Edits to an antibody Fv against ribosomal protein bL17

The starting design was an antibody Fv directed at bL17, a protein of the bacterial large ribosomal subunit. It had no well-defined position on the target, so none of its contacts could be assigned reliably. All structures and outcomes here were computed, with effects on binding predicted from modelled interfaces and never measured.

Target: MRHQKKKVTLDRKKAPREALLKNLTASVILYEKVKTTRAKAKAVQPLVEKMITLGKKGTLTARRELLSFLPTENPVKKIMEDLGKRYAGRTGGYTRIIKLGTRQGDAAEMVTIELV

Starting design: VH: EVQLVQSGAEVKKPGESLKISCKGSGYSFALYIIGWVRQMPGKGLEWMGIINALASVDRYSPSFQGQVTISADKSITTAYLQWSSLKASDTAMYYCARSILDPILDYWGQGTLVTVSS VL: DIVMTQTPLSSPVTLGQPASISCRSSQSLVSKFGTRLLSWLQQRPGQPPRLLIYDASKRASGVPDRFSGSGAGTDFTLKISRVEAEDVGVYYCMQNIQYPLTFGGGTKVEIK

Structure prediction before any mutation:
Amino acid sequence: MRHQKKKVTLDRKKAPREALLKNLTASVILYEKVKTTRAKAKAVQPLVEKMITLGKKGTLTARRELLSFLPTENPVKKIMEDLGKRYAGRTGGYTRIIKLGTRQGDAAEMVTIELV
Amino acid sequence: EVQLVQSGAEVKKPGESLKISCKGSGYSFALYIIGWVRQMPGKGLEWMGIINALASVDRYSPSFQGQVTISADKSITTAYLQWSSLKASDTAMYYCARSILDPILDYWGQGTLVTVSS
Amino acid sequence: DIVMTQTPLSSPVTLGQPASISCRSSQSLVSKFGTRLLSWLQQRPGQPPRLLIYDASKRASGVPDRFSGSGAGTDFTLKISRVEAEDVGVYYCMQNIQYPLTFGGGTKVEIK
Repeated sequence: MRHQKKKVTLDRKKAPREALLKNLTASVILYEKVKTTRAKAKAVQPLVEKMITLGKKGTLTARRELLSFLPTENPVKKIMEDLGKRYAGRTGGYTRIIKLGTRQGDAAEMVTIELV
Repeated sequence: EVQLVQSGAEVKKPGESLKISCKGSGYSFALYIIGWVRQMPGKGLEWMGIINALASVDRYSPSFQGQVTISADKSITTAYLQWSSLKASDTAMYYCARSILDPILDYWGQGTLVTVSS
Repeated sequence: DIVMTQTPLSSPVTLGQPASISCRSSQSLVSKFGTRLLSWLQQRPGQPPRLLIYDASKRASGVPDRFSGSGAGTDFTLKISRVEAEDVGVYYCMQNIQYPLTFGGGTKVEIK
């Protein structure tokens, strides 16, 4: 019981999932339009929104927070230098999710997540 | 162990189509970009483009836009480079390479030699 | 496009002696966060390219410490402190600050 609990809570699934979410968040920022499953899009949408909100602040503290989360430097640069300015006049809702239908094989619901 | 295994050498005639492959293993394929690099005989390296399978995004060097198609199939961890109509000037070695989002080409395939002659 | 110019084109070196390869870019390769977005690749005869150095000075996994990278702005150098027989090949610099990725023309290192 204890070993099963520890194994599940410390499981390798959590670490790969965290890497996937960070990479997908960075990809939405870099490419502005990505295709993924509905589940992944819903998981990353609040993360992307938070990253853009940090970019709007434009502070050194915001930059450090972005660098601590995002896997590479280029999405941080884009947030700080472009997206923060681009969405300065908007108080949220920087992304939208558009349904694309079900994927063949596993029937996963596919969507586009994109910057507004 | 990270490996990129490419399809075998090809001998083709001008005007024929071709699709070569690059199968990744030993890593989480969807989390990385695959890039394609051309090396013409006796020449240096030319970046052709990338595919990001996670984001379903492809990007091309301007020199290769409209000349080739880059694609991927995540279910079999394979990226592809294809031509609809080969030219003799397409004779070259073609490499695939893995990258993170700030593109650093850290692991390379063995290469696929494509020879196009009449 | 960022033009990458390598010198020399060929570097014949006595075994055990140092080699130095230069790469110059047409634009700064330093990001606004101070990262130098330049890589060095090694291509041994008949083999695919191999990553040696990334971010101008960081050695890739398994790369011996006789390889070192330096430079800033538009001027970068790869040094081999003591050339060994296995170091024969062509060396390329590559910039990854912007698309399209571009390579230097290559420098052939050979034993005299």

HC and LC mark the binder's heavy and light chains. Numbering runs sequentially along each chain shown and follows no antibody scheme. Each mutant was compared with the parent, meaning the best design up to that point.

1. HC L101V shortened a leucine in CDR-H3, whose partners were unknown, to a β-branched valine. The edit was predicted to be deleterious and was dropped. The mutant had no reliable placement either. Valine may have lacked the reach of leucine, but there were no contacts to confirm this.

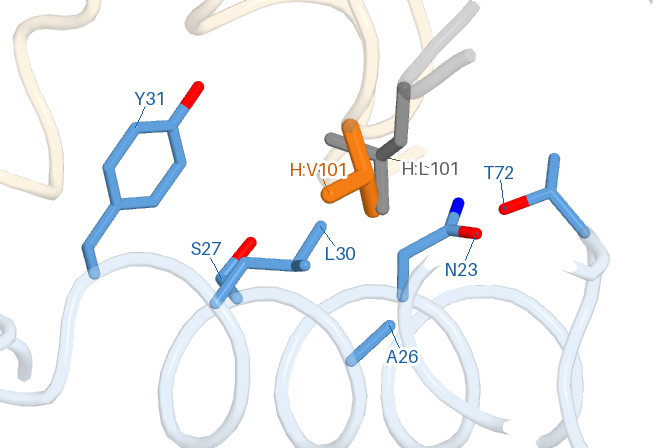
HC L101V, with the old side chain in gray, the new one in orange and target residues, including L30, Y31 and T72, in blue. Only one of the repeated predictions is pictured each time, with dashes for its possible hydrogen bonds; the description keeps to bonds found in a majority of the models.

2. HC R59Y in CDR-H2 was combined with LC K32V and LC F33Y in CDR-L1, all at sites without assigned contacts. Together they were expected to hurt, and the parent stayed. The binder's position remained uncertain. The set removed two positive charges and added a hydroxyl to an existing ring, and these effects could not be separated.

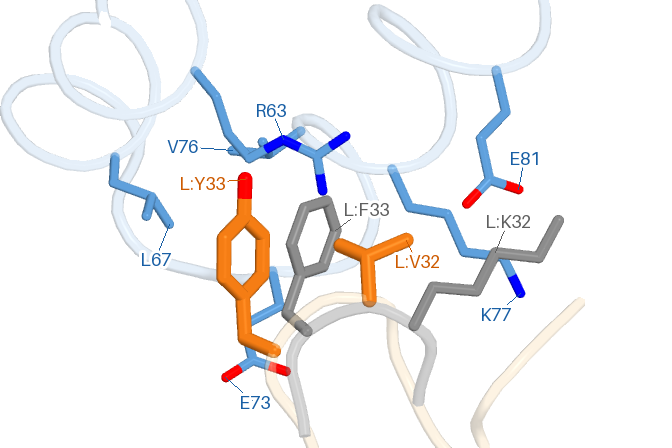
LC F33Y and LC K32V, with target residues including R63, E73, K77 and E81.

3. HC D102N exchanged a CDR-H3 aspartate, also without known partners, for its uncharged amide. This was predicted to be deleterious. No dependable pose emerged, but because the two side chains are nearly the same shape, the result suggested a role for the carboxylate.

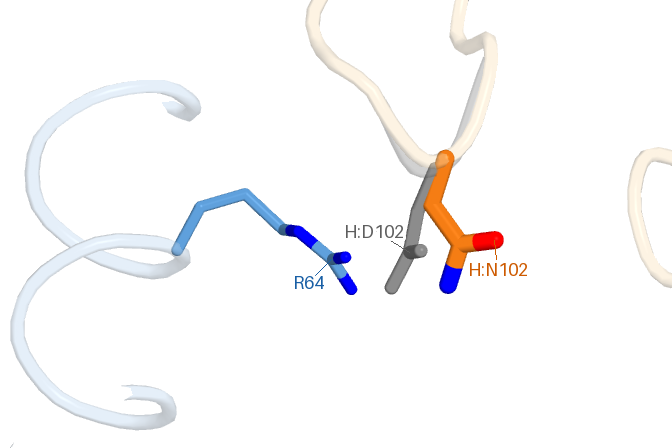
HC D102N and target R64, with the old binder laid onto the new pose.

4. HC D102E kept the charge of the same aspartate and lengthened the side chain by a methylene. The mutant was expected to hurt binding, and its placement was unresolved. Charge alone was apparently insufficient, so the distance from backbone to carboxylate may also have mattered.

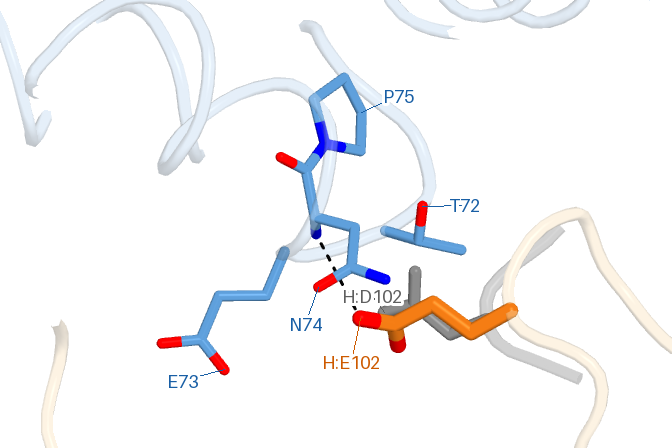
HC D102E, with target T72, E73, N74 and P75.

5. HC A55Y put a large phenolic side chain in place of a CDR-H2 alanine whose surroundings were undefined. The prediction was deleterious, and alanine stayed. With no trustworthy model of this complex, contacts offered no explanation.

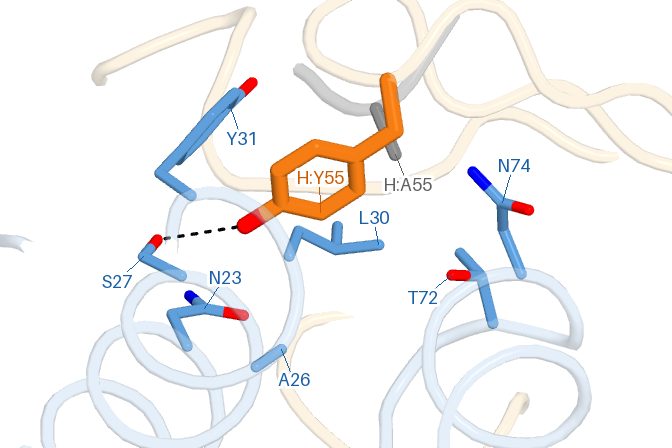
HC A55Y, with the old binder laid onto the new pose and target residues including S27, L30 and Y31.

6. HC D102Q returned to the CDR-H3 aspartate, this time both removing its charge and extending it. It was expected to hurt, and the pose again stayed uncertain. Asparagine, glutamate and glutamine had all ranked below aspartate, consistent with a preference for a side chain that was both short and acidic.

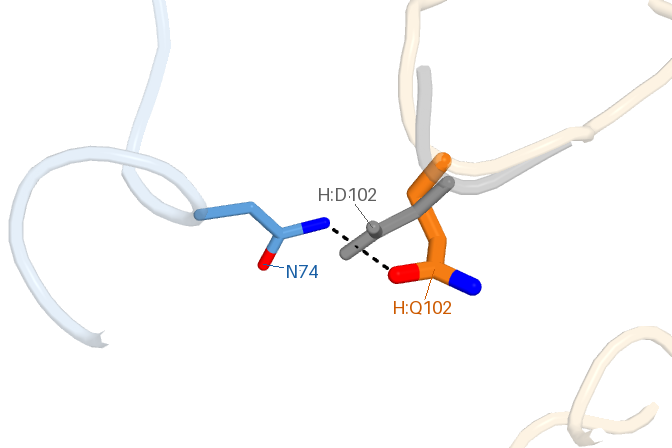
HC D102Q and target N74, with the old binder laid onto the new pose.

7. HC A55F gave the CDR-H2 alanine position an aromatic ring without a hydroxyl. This edit was predicted to be deleterious and left the Fv without a clear site. Since tyrosine had also ranked below alanine, the bulk of the ring was a likelier problem than the hydroxyl.

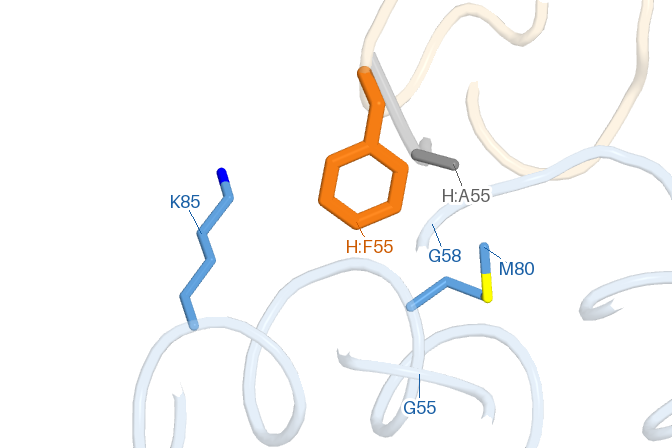
HC A55F, with the old binder laid onto the new pose and target G55, G58, M80 and K85.

8. HC L31V trimmed a CDR-H1 leucine with no assigned partners while keeping it hydrophobic. The change was expected to hurt, so the starting design remained the parent. The mutant could not be placed reliably, and lost reach or branching near the backbone were only possible reasons.

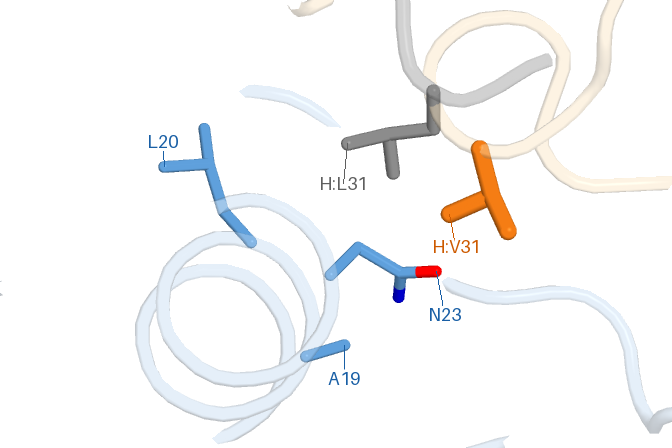
HC L31V, with target A19, L20 and N23.

9. HC I100D replaced a hydrophobic CDR-H3 isoleucine, whose contacts were unknown, with a short acid. It was predicted to be strongly beneficial, and the mutant became the parent. The Fv now took a well-defined position, with HC D100 lying against target T72. A small polar residue probably suited this target loop better than isoleucine, or favored a useful shape of CDR-H3. The contact with the threonine did not by itself explain so large a gain.

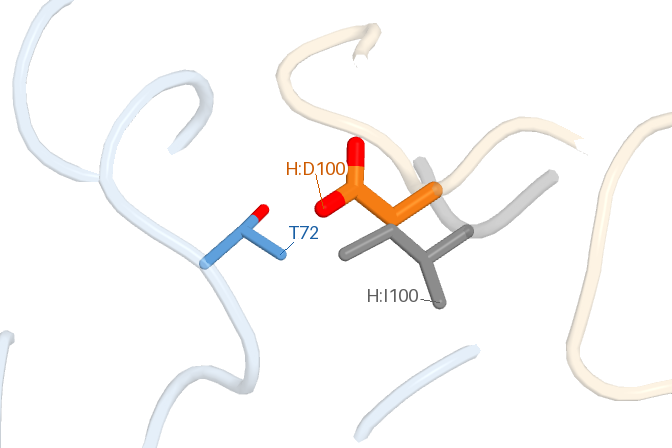
HC I100D, with target T72.

10. HC L54Y changed a CDR-H2 leucine that nestled against L20, N23 and L24 on a target helix. It was expected to hurt badly, and leucine was retained. The mutant lost the parent's defined pose. This largely aliphatic patch probably fitted leucine better than a longer, rigid ring with a polar tip.

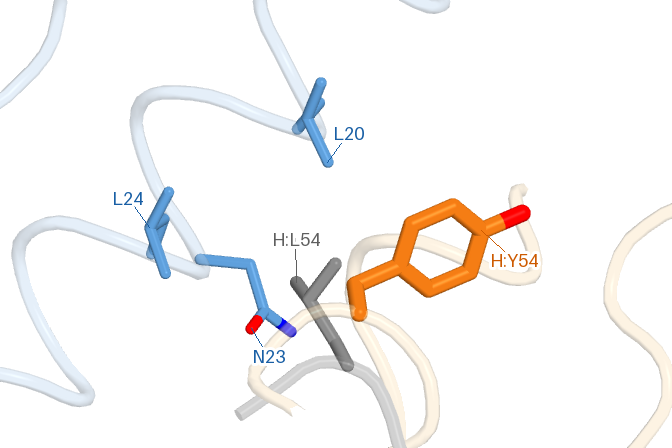
HC L54Y, with target L20, N23 and L24.

11. LC L37Y changed a CDR-L1 leucine that only grazed target K77. The edit was expected to help greatly and was carried forward alongside HC I100D. The tyrosine rested against target K77, and the binder shifted its position. HC L31 gained contact with target A15, LC S31 with target K77, and LC T35 with target E73. An aromatic ring offers a broad face to the methylenes of lysine, and the benefit probably came from both that packing and the better seating of the two chains.

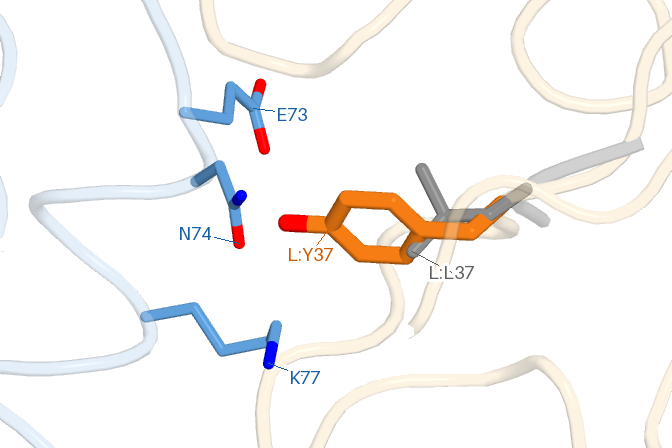
LC L37Y, with target E73, N74 and K77.

12. HC A30I, HC S56Y and LC F33Y were made together. In the parent, HC A30 brushed target L20 and N23, HC S56 lay against target K35, and LC F33 contacted target L60, R63 and M80. The combination was predicted to be neutral and was not kept. HC I30 packed against target L20, while HC Y56 kept target K35, reached target M110 and hydrogen-bonded to target R103. However, LC Y33 lost target L60, and HC A55 lost target Y31. Backbone hydrogen bonds from HC L31 to target N23 and from HC L101 to target N74 also disappeared, and HC K74 came near the like charge of target R103. The gains and losses plausibly cancelled.

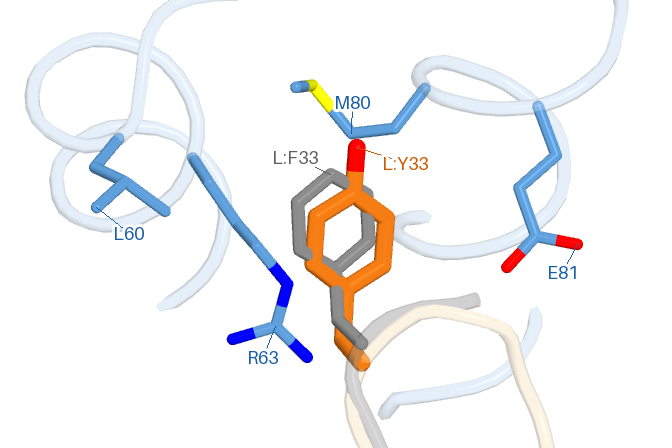
LC F33Y, with target L60, R63, M80 and E81.

13. HC L31V was joined by HC N52Q and LC Y37F. HC L31 had touched target A15, A19, L20 and N23, with a backbone hydrogen bond to the last. HC N52 had packed against and hydrogen-bonded to target Y31, and LC Y37 had rested on target K77. This mutant was predicted to be strongly deleterious, and it could no longer be placed with confidence. The valine had ranked lower on its own in mutant 8, and the longer glutamine may have misplaced its amide. Neither those edits nor the loss of the tyrosine hydroxyl could be singled out here.

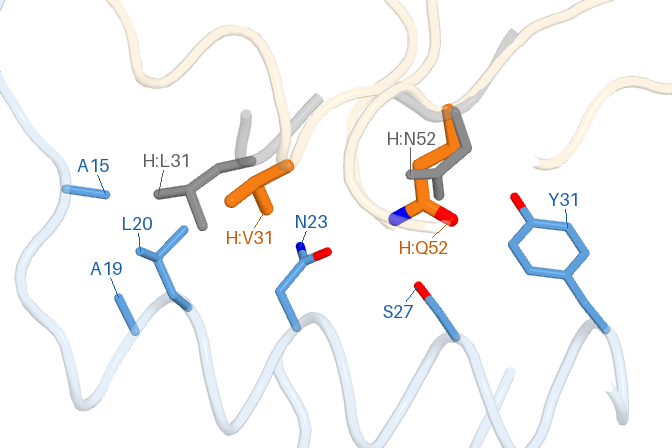
HC L31V and HC N52Q laid onto the earlier design's pose, with target residues including A15, L20, N23 and Y31.

14. LC S31Y, LC F33K and LC T35G altered CDR-L1. The serine had contacted target K77, the phenylalanine had covered target L60, R63 and M80, and the threonine had packed against and hydrogen-bonded to target E73. The set was expected to hurt severely, and the parent stayed. No reliable pose remained. Lysine would have brought a positive charge to a partly hydrophobic patch containing an arginine, glycine would have removed the threonine's side-chain contacts, and tyrosine may have crowded the loop. Any of these could have contributed.

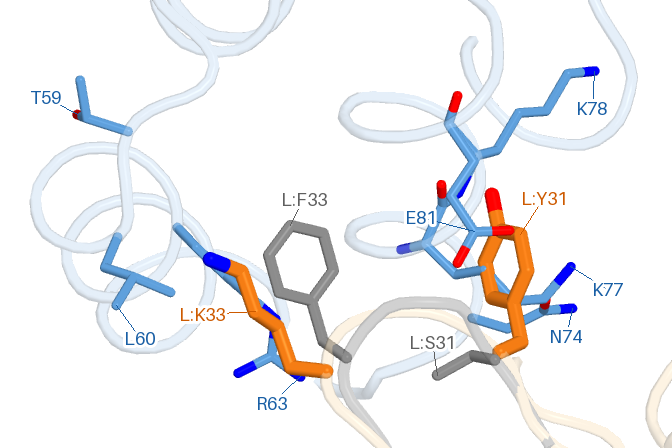
LC F33K and LC S31Y laid onto the earlier design's pose, with target residues including L60, R63, K77 and E81.

15. HC L54F, HC S56D and LC K32Y came together. HC L54 had sat on target L20, N23 and L24, HC S56 had met target K35, and LC K32 had lain against target E81 and made a backbone hydrogen bond to it. The prediction was strongly deleterious, and the mutant, which lacked a defined pose, was discarded. As in mutant 10, a ring at HC position 54 may have fitted poorly, although the other edits prevented a firm attribution. Any attraction between the new aspartate and target K35 was evidently too little to compensate.

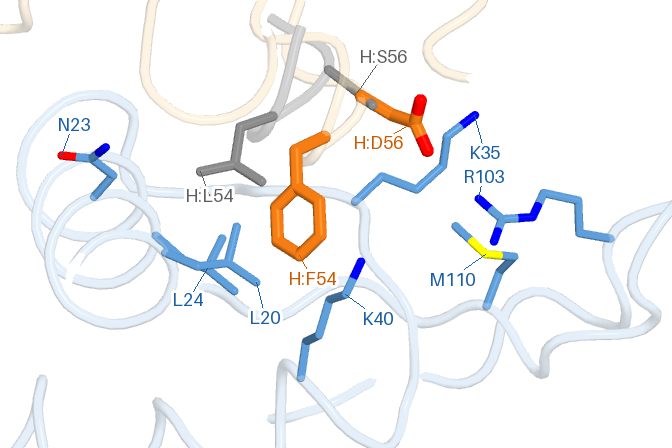
HC L54F and HC S56D, with target residues including L20, L24, K35 and R103.

16. HC A30L, HC S56Y and HC P103D changed a residue in each heavy-chain CDR. The alanine had made only glancing contact with target L20 and N23, the serine had lain against target K35, and the proline had just reached target N74. The combination was predicted to be beneficial and became the parent. HC Y56 packed against target K35 and M110 and hydrogen-bonded to target R103, whereas HC L30 and HC D103 touched the target as lightly as their predecessors. HC D102 gained packing against target E73 and N74, perhaps because replacing the adjacent proline let the loop adjust. HC K74 again approached target R103. The tyrosine's contacts came without the losses seen in mutant 12, which may explain the different outcome, but no edit was tested alone.

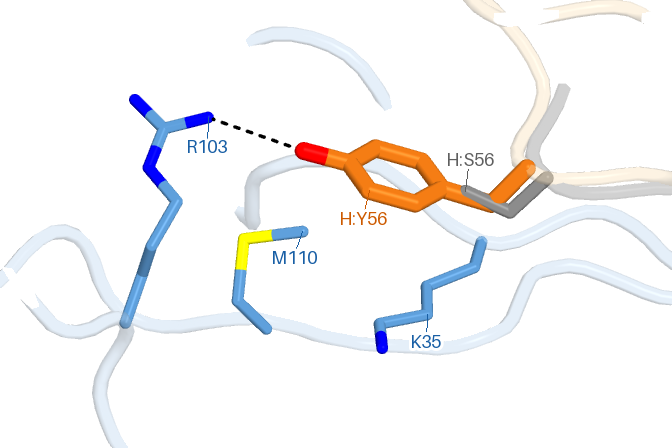
HC S56Y, with target K35, R103 and M110.

Mutant 16 was the best design overall. It carried HC A30L, HC S56Y, HC I100D, HC P103D and LC L37Y, ranked far above the starting design in predicted binding, and had a confidently modelled interface.

Final design: VH: EVQLVQSGAEVKKPGESLKISCKGSGYSFLLYIIGWVRQMPGKGLEWMGIINALAYVDRYSPSFQGQVTISADKSITTAYLQWSSLKASDTAMYYCARSDLDDILDYWGQGTLVTVSS VL: DIVMTQTPLSSPVTLGQPASISCRSSQSLVSKFGTRYLSWLQQRPGQPPRLLIYDASKRASGVPDRFSGSGAGTDFTLKISRVEAEDVGVYYCMQNIQYPLTFGGGTKVEIK

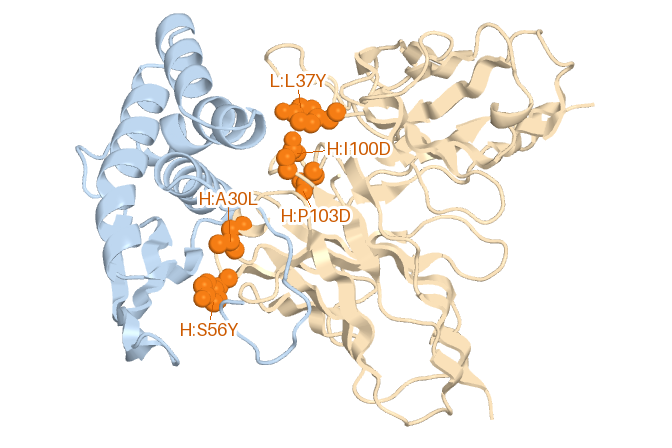
The whole final complex, with the target in pale blue, the binder in pale orange and the side chains that differ from the start as orange spheres.

Around target T72, E73 and N74, the predictions favored short acidic side chains in CDR-H3. HC D100 lay against target T72, while HC D102 hydrogen-bonded to that threonine and to the backbone of target E73 and N74. Such close geometry may explain why even near relatives of aspartate ranked lower at HC position 102. Between the two acids, HC L101 reached target L30 and T72 and was preferred to valine.

Along the helical surface from target A15 to Y31, the favored design used leucines at HC positions 31 and 54, with HC N52 hydrogen-bonding to target S27 and Y31. A small residue was preferred at HC position 55, where alanine met target V34 and paired its backbone with that of target K35. Next door there was room for HC Y56 to reach target R103 and M110, although it was favored only in combination. The framework residues HC K23, S25, I76 and T77 added contacts with the target's N-terminal loop, but their preferences went untested.

On the light chain, the predictions favored tyrosine over leucine at LC position 37, where it packed against target K77 and, in the final model, hydrogen-bonded to target N74. The best design also kept the hydrophobic ring of LC F33 against target L60, R63 and M80, and the small polar LC S31 and T35 beside target K77 and E73.

The predictions argued against aromatic rings at HC positions 54 and 55, valine at HC positions 31 and 101, and lengthening or neutralizing HC D102. Combined edits within LC positions 31 to 35 never helped, though the evidence against any one of them was weaker.